Q: What is the target?

A: It is TsaE from a Bacillota bacterium, a protein involved in making the threonylcarbamoyladenosine modification of tRNA. The binder is a nanobody, numbered sequentially along its chain. All structures and binding outcomes here are computational estimates, and none has been measured.

Target: MQLNSERERERKRERITNSVDETRCLASQFGKIAEPGSIFLLCGDLGTGKTAFAQGLGAGLGVEGSISSPSFSLLKEYSSGRLPFFHADLYRVGAAALADIGLEDVINCGVIAVEWADLAPLEYFEEYLLIRFTGLGPESRKLTFEPVGGMGERLLEAVLGT

Starting nanobody: QVQLVESGGGSVQPGESLRLSCQASGRTVSSLSMAWYRQAPGKQRELVARIFRDGSTSYGDSAWGRFTISRDNTRNTVYLQMTSLNVEDTAVYYCNGRVFPTRGGSRLGSYWGRGTQVTVSS

Co-folded model of the target and the binder:
Amino acid sequence: MQLNSERERERKRERITNSVDETRCLASQFGKIAEPGSIFLLCGDLGTGKTAFAQGLGAGLGVEGSISSPSFSLLKEYSSGRLPFFHADLYRVGAAALADIGLEDVINCGVIAVEWADLAPLEYFEEYLLIRFTGLGPESRKLTFEPVGGMGERLLEAVLGT
Amino acid sequence: QVQLVESGGGSVQPGESLRLSCQASGRTVSSLSMAWYRQAPGKQRELVARIFRDGSTSYGDSAWGRFTISRDNTRNTVYLQMTSLNVEDTAVYYCNGRVFPTRGGSRLGSYWGRGTQVTVSS
């Protein structure tokens, strides 16, 4: 039975991981190919793999040392890898803080991962790769990829193929 | 202040084509993320097509394969070319432009035109 183009596109936008290490490994593939201006929006409940994905991105970029969610600042910067890596977590600071950063100036030279991005209106971001994390079991997660704009599409295509 | 003026709406029969235009003033269209939305009677407004500042495009499910968004920087205009129109395409079509924040003082903004009516009936 031959699937139509629309069903194939929908299937290509999901992946299942069965461990934290698989999530980090998948994310590292994105980190290896990410270009300046790449935005990853990470959405899902607590403990579903958002921080693991951010850690994998950093590893793929070659960032040295530990990557952890920001505490009281909106944004952590890591500069040891191939590109500057910015890691934000909106859980504590909320969407209003985004208006103050001037994200386009910050990410023109690097890569950003935003945890809890669905706490902000997505209109704050023009182009991005949005990733929704859903728990499937103790170690298993479903990652749903939603590209927006040419940058988002290029990221998705480079790693997940077609 | 960004102003957006739609034109090109009208009444057509099923299977026909229309081209909508959205003339912008106040900013260049290349500095805006531009989109077409539509709202049919009794329905929520839905995205039809988007053209990003870098020129890439995306389409809503109802428009995919039939409509094309394009941008003409010299005329400061965004177009929606609609083909194979059917009755379900009857709606008011709205042009939208978005401005994104920068350190140089741009603030997040969303600007809408008044809309143009498209009616498809036999």

Q: Where does the nanobody sit?

A: On an acidic patch of helices and loops. Its S33 in CDR1 and R53 in CDR2 bond to target E126, while F52 lies against target E126, E127, V148 and G149. From CDR3, F100 and L108 touch target Y124, and R103 pairs with target D105. This design is the first baseline, and each variant is compared with the best so far.

Q: Take T102S, G104R and L108P in CDR3. True or false: this variant and the baseline bind about equally?

A: False; it is predicted to bind better and becomes the baseline. G104 had no steady contact, but R104 forms a salt bridge with target D105 and bonds through its backbone to target E104. S102 grazes target E104, and P108 keeps leucine's contacts with target E123 and Y124. The pose shifts, bringing P101 onto target Y124 as R103 leaves target D105. Arginine plausibly suits this acidic surface, though no mutation can be credited alone.

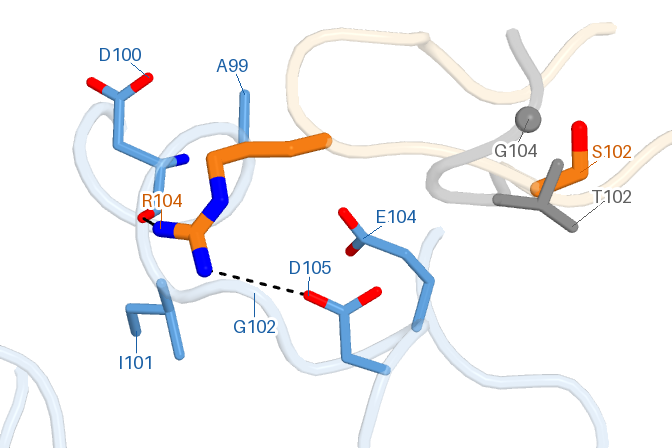
G104R and T102S near target E104 and D105, with the old binder laid onto the new pose, old side chains gray, new ones orange and target residues blue. The close-ups each come from a single predicted structure, whose polar contacts are dashed; the text follows the consensus of the predictions, so the two can differ.

Q: Do D54S, R98K and V99L give the target a stronger partner?

A: No, a far weaker one in the prediction, with no reliable pose. D54 sat near the like charge of target E127, R98 only brushed target L122, E123 and F125, and V99 had no steady contact. These contacts do not explain the loss.

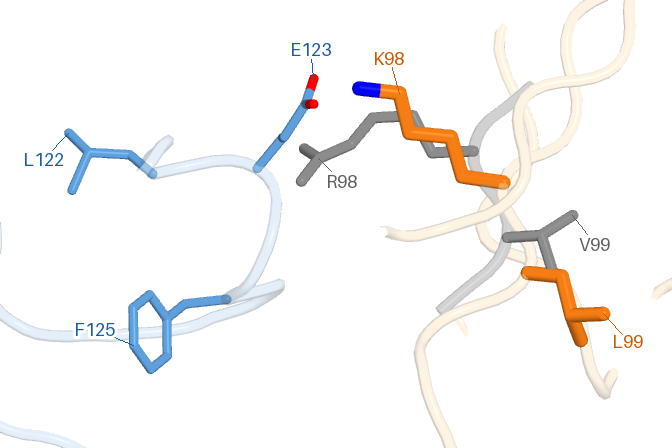
R98K and V99L with target L122, E123 and F125.

Q: What are F52K, F100R and R103N likely to do to binding?

A: They are predicted to diminish it greatly; the model cannot place the binder confidently. The two phenylalanines covered the target from E123 to E127, plus V148 and G149, whereas R103 hardly touched target E104. Flexible, charged chains probably replace those rings poorly, even on an acidic surface.

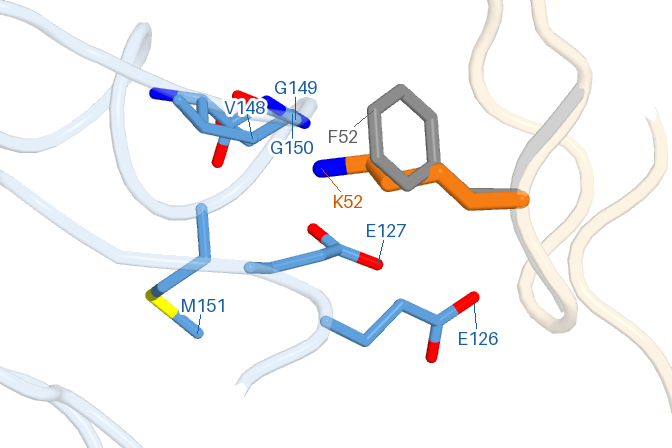
F52K laid onto the baseline pose, near target E126, E127, V148 and G149.

Q: If R53Y, G105K and R107Y were the only differences, would binding remain the same?

A: No, predicted binding drops steeply, and the pose is uncertain. Tyrosine cannot reproduce R53's salt bridge to target E126. G105 made a backbone hydrogen bond with target A99, where a side chain might get in the way, and R107 only skimmed target Y124.

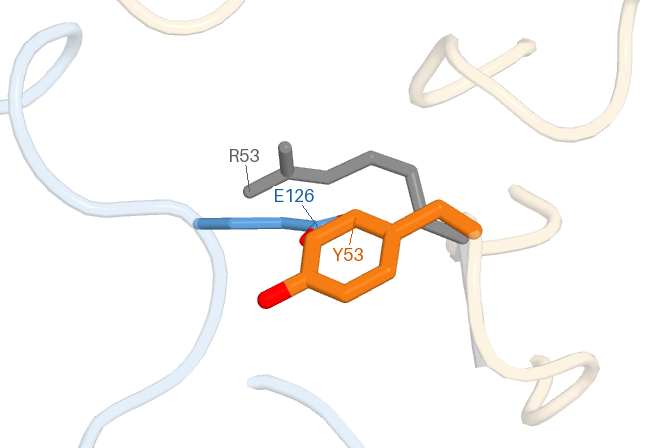
R53Y laid onto the baseline pose beside target E126.

Q: Does the F52H, R104G, R107E variant enhance binding?

A: No, it sharply reduces predicted binding, leaving no trustworthy pose. Histidine offers a smaller, more polar ring where F52 met target V148 and G149. Glycine cannot keep R104's salt bridge to target D105, and glutamate at 107 brings negative charge toward an acidic patch.

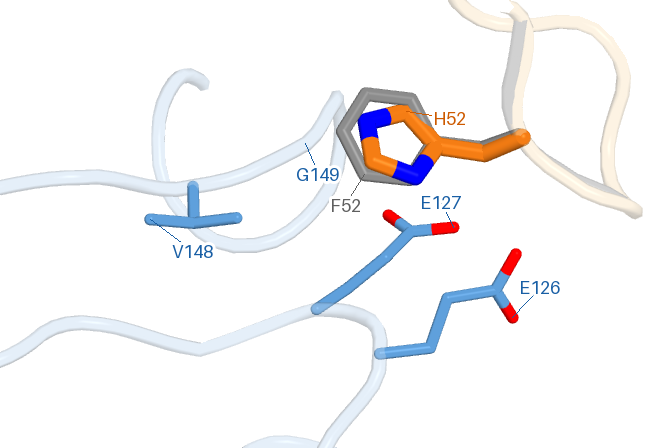
F52H laid onto the baseline pose, near target E126, E127, V148 and G149.

Q: The D54N, F100R, P101M variant binds about as well as the baseline. True or false?

A: False; it is computed to bind far worse, with no settled pose. Asparagine removes a like charge near target E127, which seems harmless. However, F100 and P101 both rested on target Y124, and replacing their rings with flexible chains may undo that fit.

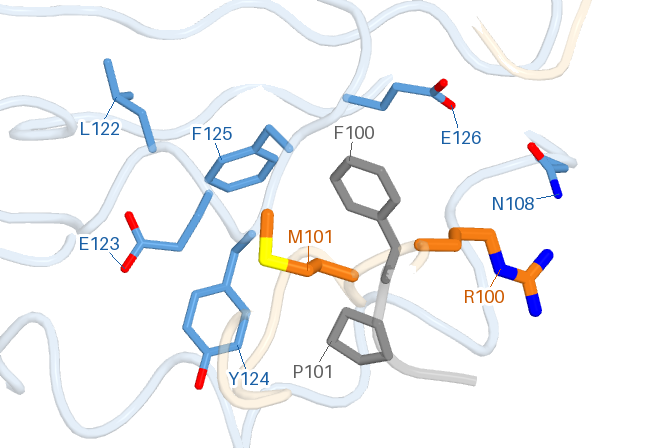
F100R and P101M laid onto the baseline pose, near target E123 through E126.

Q: Do D54S, S58D and V99L make a stronger partner?

A: Yes, a stronger one by prediction, and this becomes the baseline. S54 hydrogen-bonds to target E127, which aspartate probably repelled. Positions 58 and 99 make no steady contact before or after. R107 gains a hydrogen bond to target Y124, and R104 now bonds to the backbone of target D100, its salt bridge no longer evident. D54S and V99L also appeared with R98K, so that earlier loss points to R98K, unless S58D compensates here.

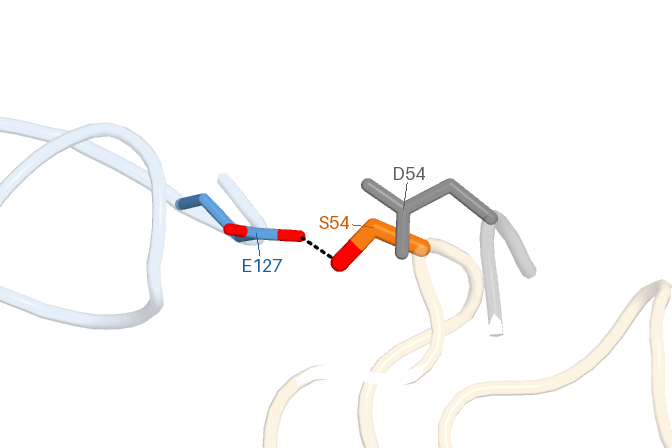
D54S beside target E127.

Q: How are S56W, R103Y and R104K likely to affect binding?

A: They are expected to weaken it severely, and no dependable pose emerges. S56 hydrogen-bonded to the backbone of target G150, a close approach that tryptophan may crowd. Lysine keeps the charge at 104 but may not match arginine's bond to target D100. R103 had little contact to lose.

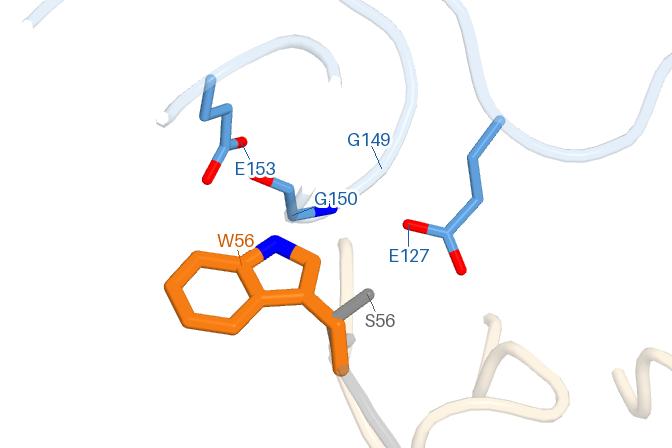
S56W laid onto the baseline pose, near target E127, G149 and G150.

Q: With only S33W, S56A and F100L changed, does binding stay the same?

A: No, it is expected to fall a long way. The binder adopts a different pose: W33 leaves target E126 for L75, F86 and V106, A56 moves from target G150 to D100, and L100 moves from around target Y124 to D105. Losing both serine hydroxyls and the aromatic ring may leave too little to hold the original arrangement.

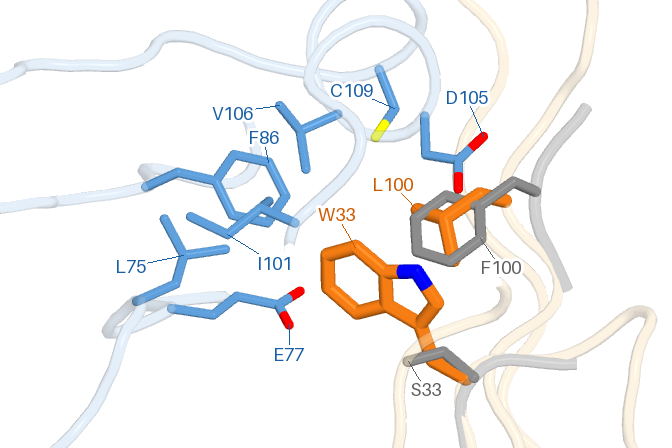
S33W and F100L, with the old binder laid onto the new pose, near target L75, F86, D105 and V106.

Q: Do R53N, F100Y and R107L enhance binding?

A: No, modelled binding is much reduced, without a convincing pose. Asparagine lacks the charge for R53's salt bridge to target E126, and leucine's side chain cannot hydrogen-bond to target Y124. Tyrosine keeps the ring at 100, and its own effect cannot be separated.

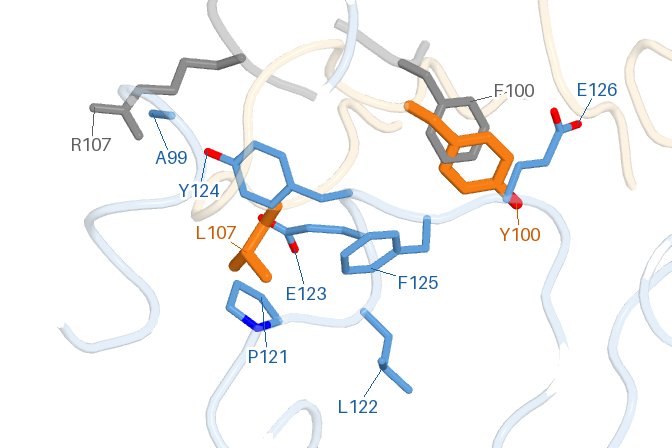
F100Y and R107L laid onto the baseline pose, near target E123 through E126.

Q: True or false: the S33K, S102N, P108Y variant and the baseline bind about equally?

A: False; the variant is predicted to bind worse. K33 touches target E126 but lacks serine's hydrogen bond. N102 grazes target G102 and D105. Y108 trades target E123 for A99 and bonds to the backbone of target Y124. The pose shifts, and R53 gains a salt bridge to target E104, but P101, R104 and G105 lose their holds on target Y124, D100 and A99, respectively. The new contacts apparently do not repay those losses.

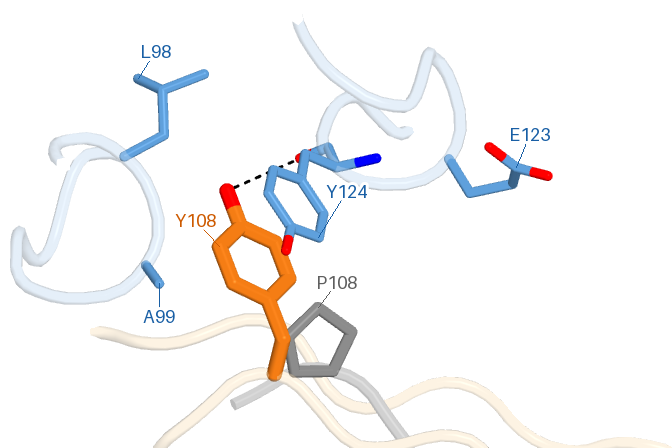
P108Y among target L98, A99, E123 and Y124.

Q: Is the F100Y, P101L, S102T variant a stronger partner?

A: No, the prediction makes it a weaker one. Y100 keeps phenylalanine's contacts, L101 reaches beyond target Y124 to L98, A99, G102 and L103, and T102 makes backbone bonds with target L103 and E104. Yet the pose shifts, breaking the hydrogen bonds from S33 to target E126 and from R107 to target Y124. Added contact in one place seems to cost alignment elsewhere.

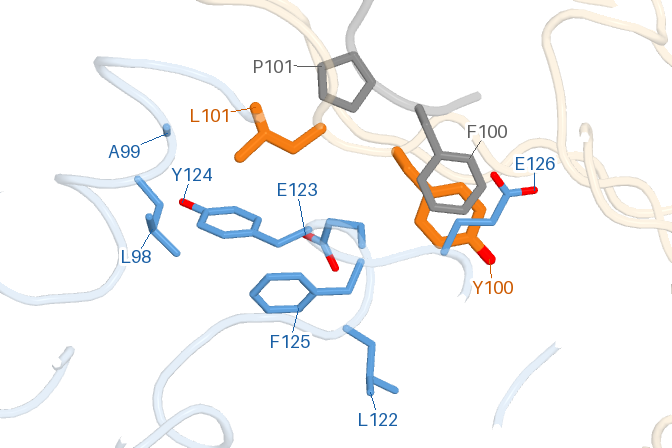
F100Y and P101L near target L98, A99 and E123 through E126.

Q: What is the likely effect of R53K, R98Y and R103Y?

A: The variant is predicted to bind much more weakly, with its position unresolved. R53 both lay against target E126 and paired with its charge, and lysine may not match arginine's flat, bond-rich tip. R98 and R103 made only glancing contacts, but replacing them removes positive charge near an acidic surface.

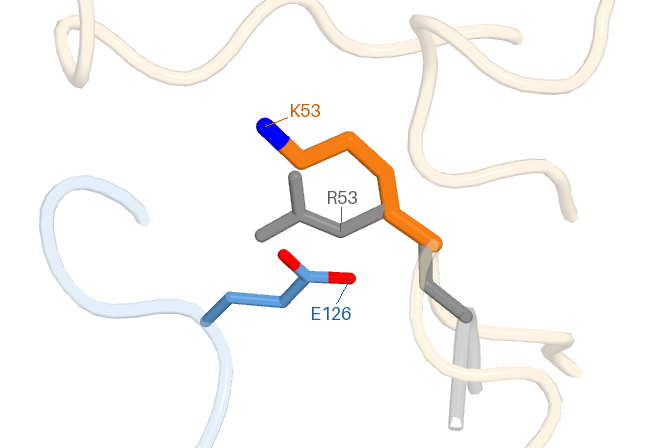
R53K beside target E126.

Q: If only P101L, R104G and R107E differ, is binding unchanged?

A: No, computed binding decreases greatly, and no pose is reliable. P101L still gave a pose in another combination, so suspicion falls on losing the arginines that bonded to target D100 and Y124. The R104G and R107E pair also featured in an earlier large loss.

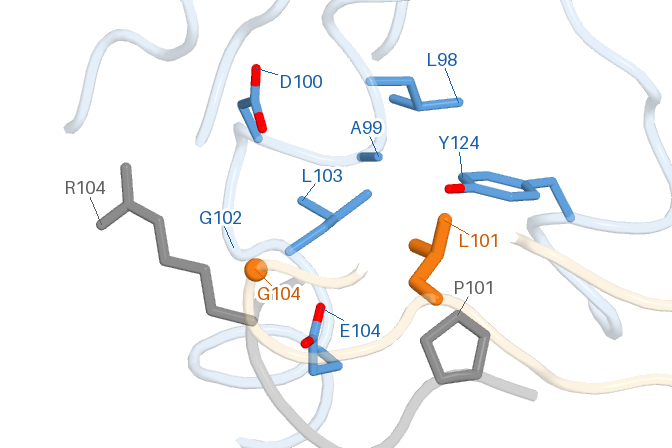
P101L and R104G near target A99, D100, E104 and Y124.

Q: Does combining F52H, S54R and G105W improve binding?

A: No, predicted binding is far poorer, and the placement is doubtful. Arginine at 54 could in principle pair with target E127, but it is much larger than the serine bonded there. Histidine again replaces F52's nonpolar ring, and tryptophan may obstruct G105's backbone approach to target A99.

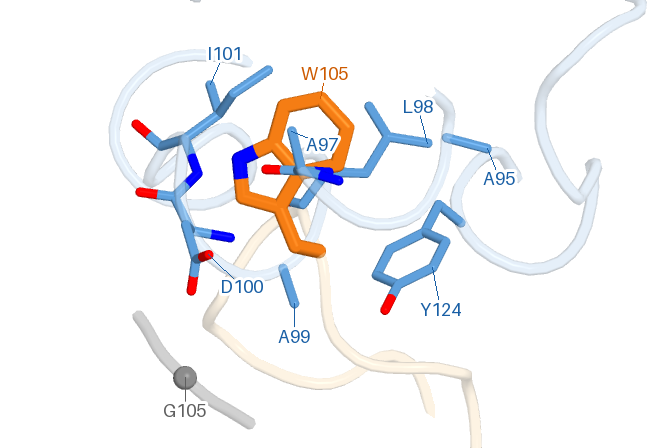
G105W laid onto the baseline pose, near target L98, A99 and D100.

Q: F100S, R104K and G105A leave binding about equal. True or false?

A: False; the variant is expected to bind far worse and has no clear pose. Serine cannot cover target E123 through E126 as F100 did. The milder substitutions may also disturb the loop's bonds to target D100 and A99.

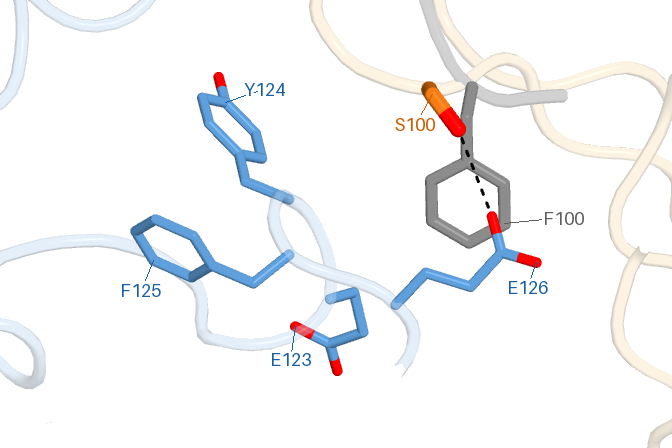
F100S beside target E123, Y124, F125 and E126.

Q: Would F100H, R103N and R107L give the target a stronger partner?

A: No, a much weaker one in the model, which finds no firm pose. Histidine may be too polar for F100's place against target Y124 and F125. Leucine forfeits R107's hydrogen bond to target Y124, and the variant loses two positive charges.

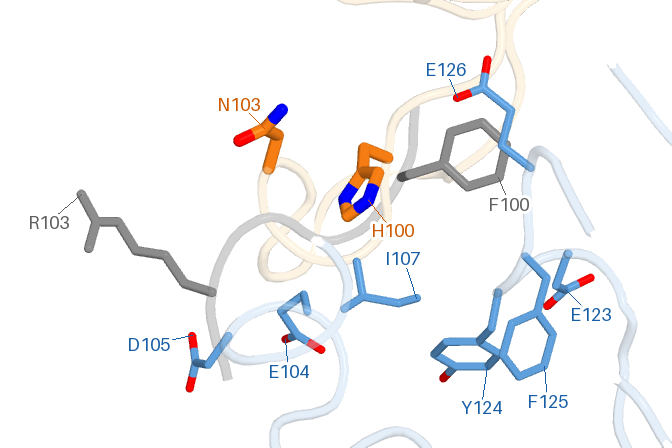
F100H and R103N laid onto the baseline pose, near target E104, D105, Y124 and F125.

Q: What are S33Y, S54Y and S102Y likely to do?

A: They greatly diminish predicted binding, leaving no credible pose. S33 and S54 bonded to target E126 and E127, while S102 just brushed target E104. Tyrosine retains a hydroxyl but holds it much farther from the backbone, probably too far for these close contacts.

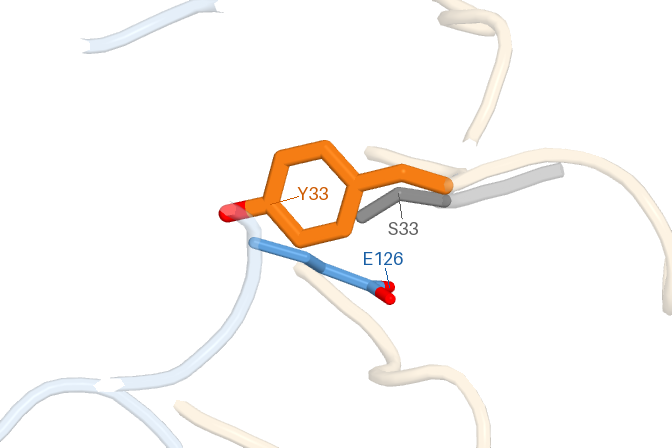
S33Y laid onto the baseline pose beside target E126.

Q: Which design comes out best overall?

A: The one carrying D54S, S58D, V99L, T102S, G104R and L108P. It is predicted to bind far better than the start, with moderate confidence in its interface.

Final nanobody: QVQLVESGGGSVQPGESLRLSCQASGRTVSSLSMAWYRQAPGKQRELVARIFRSGSTDYGDSAWGRFTISRDNTRNTVYLQMTSLNVEDTAVYYCNGRLFPSRRGSRPGSYWGRGTQVTVSS

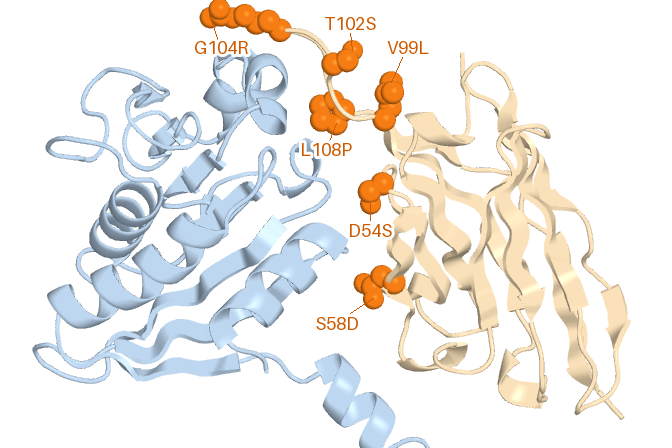
The whole final complex, with the target pale blue, the binder pale orange and side chains that differ from the start as orange spheres.

Q: What does this target want from a binder?

A: Mutations came in groups, so single-position preferences are inferences. The predictions favor phenylalanine at binder positions 52 and 100, spanning target E123 through E127 and V148 and G149. Target E126 appears central, held by R53's salt bridge and S33's hydrogen bond. Small hydroxyl side chains suit positions 54 and 56, facing target E127 and G150.

In CDR3, they favor prolines at 101 and 108 against target Y124, arginines at 104 and 107 bonding to target D100 and Y124, and glycine at 105 beside target A99. R98 seems worth keeping despite its slight contact.

They disfavor negative charge next to target E127, bulky replacements for the interface serines or glycine, and loss of the aromatic rings or arginines. Neither extra positive charge nor extra contact appears sufficient when it disturbs the existing fit.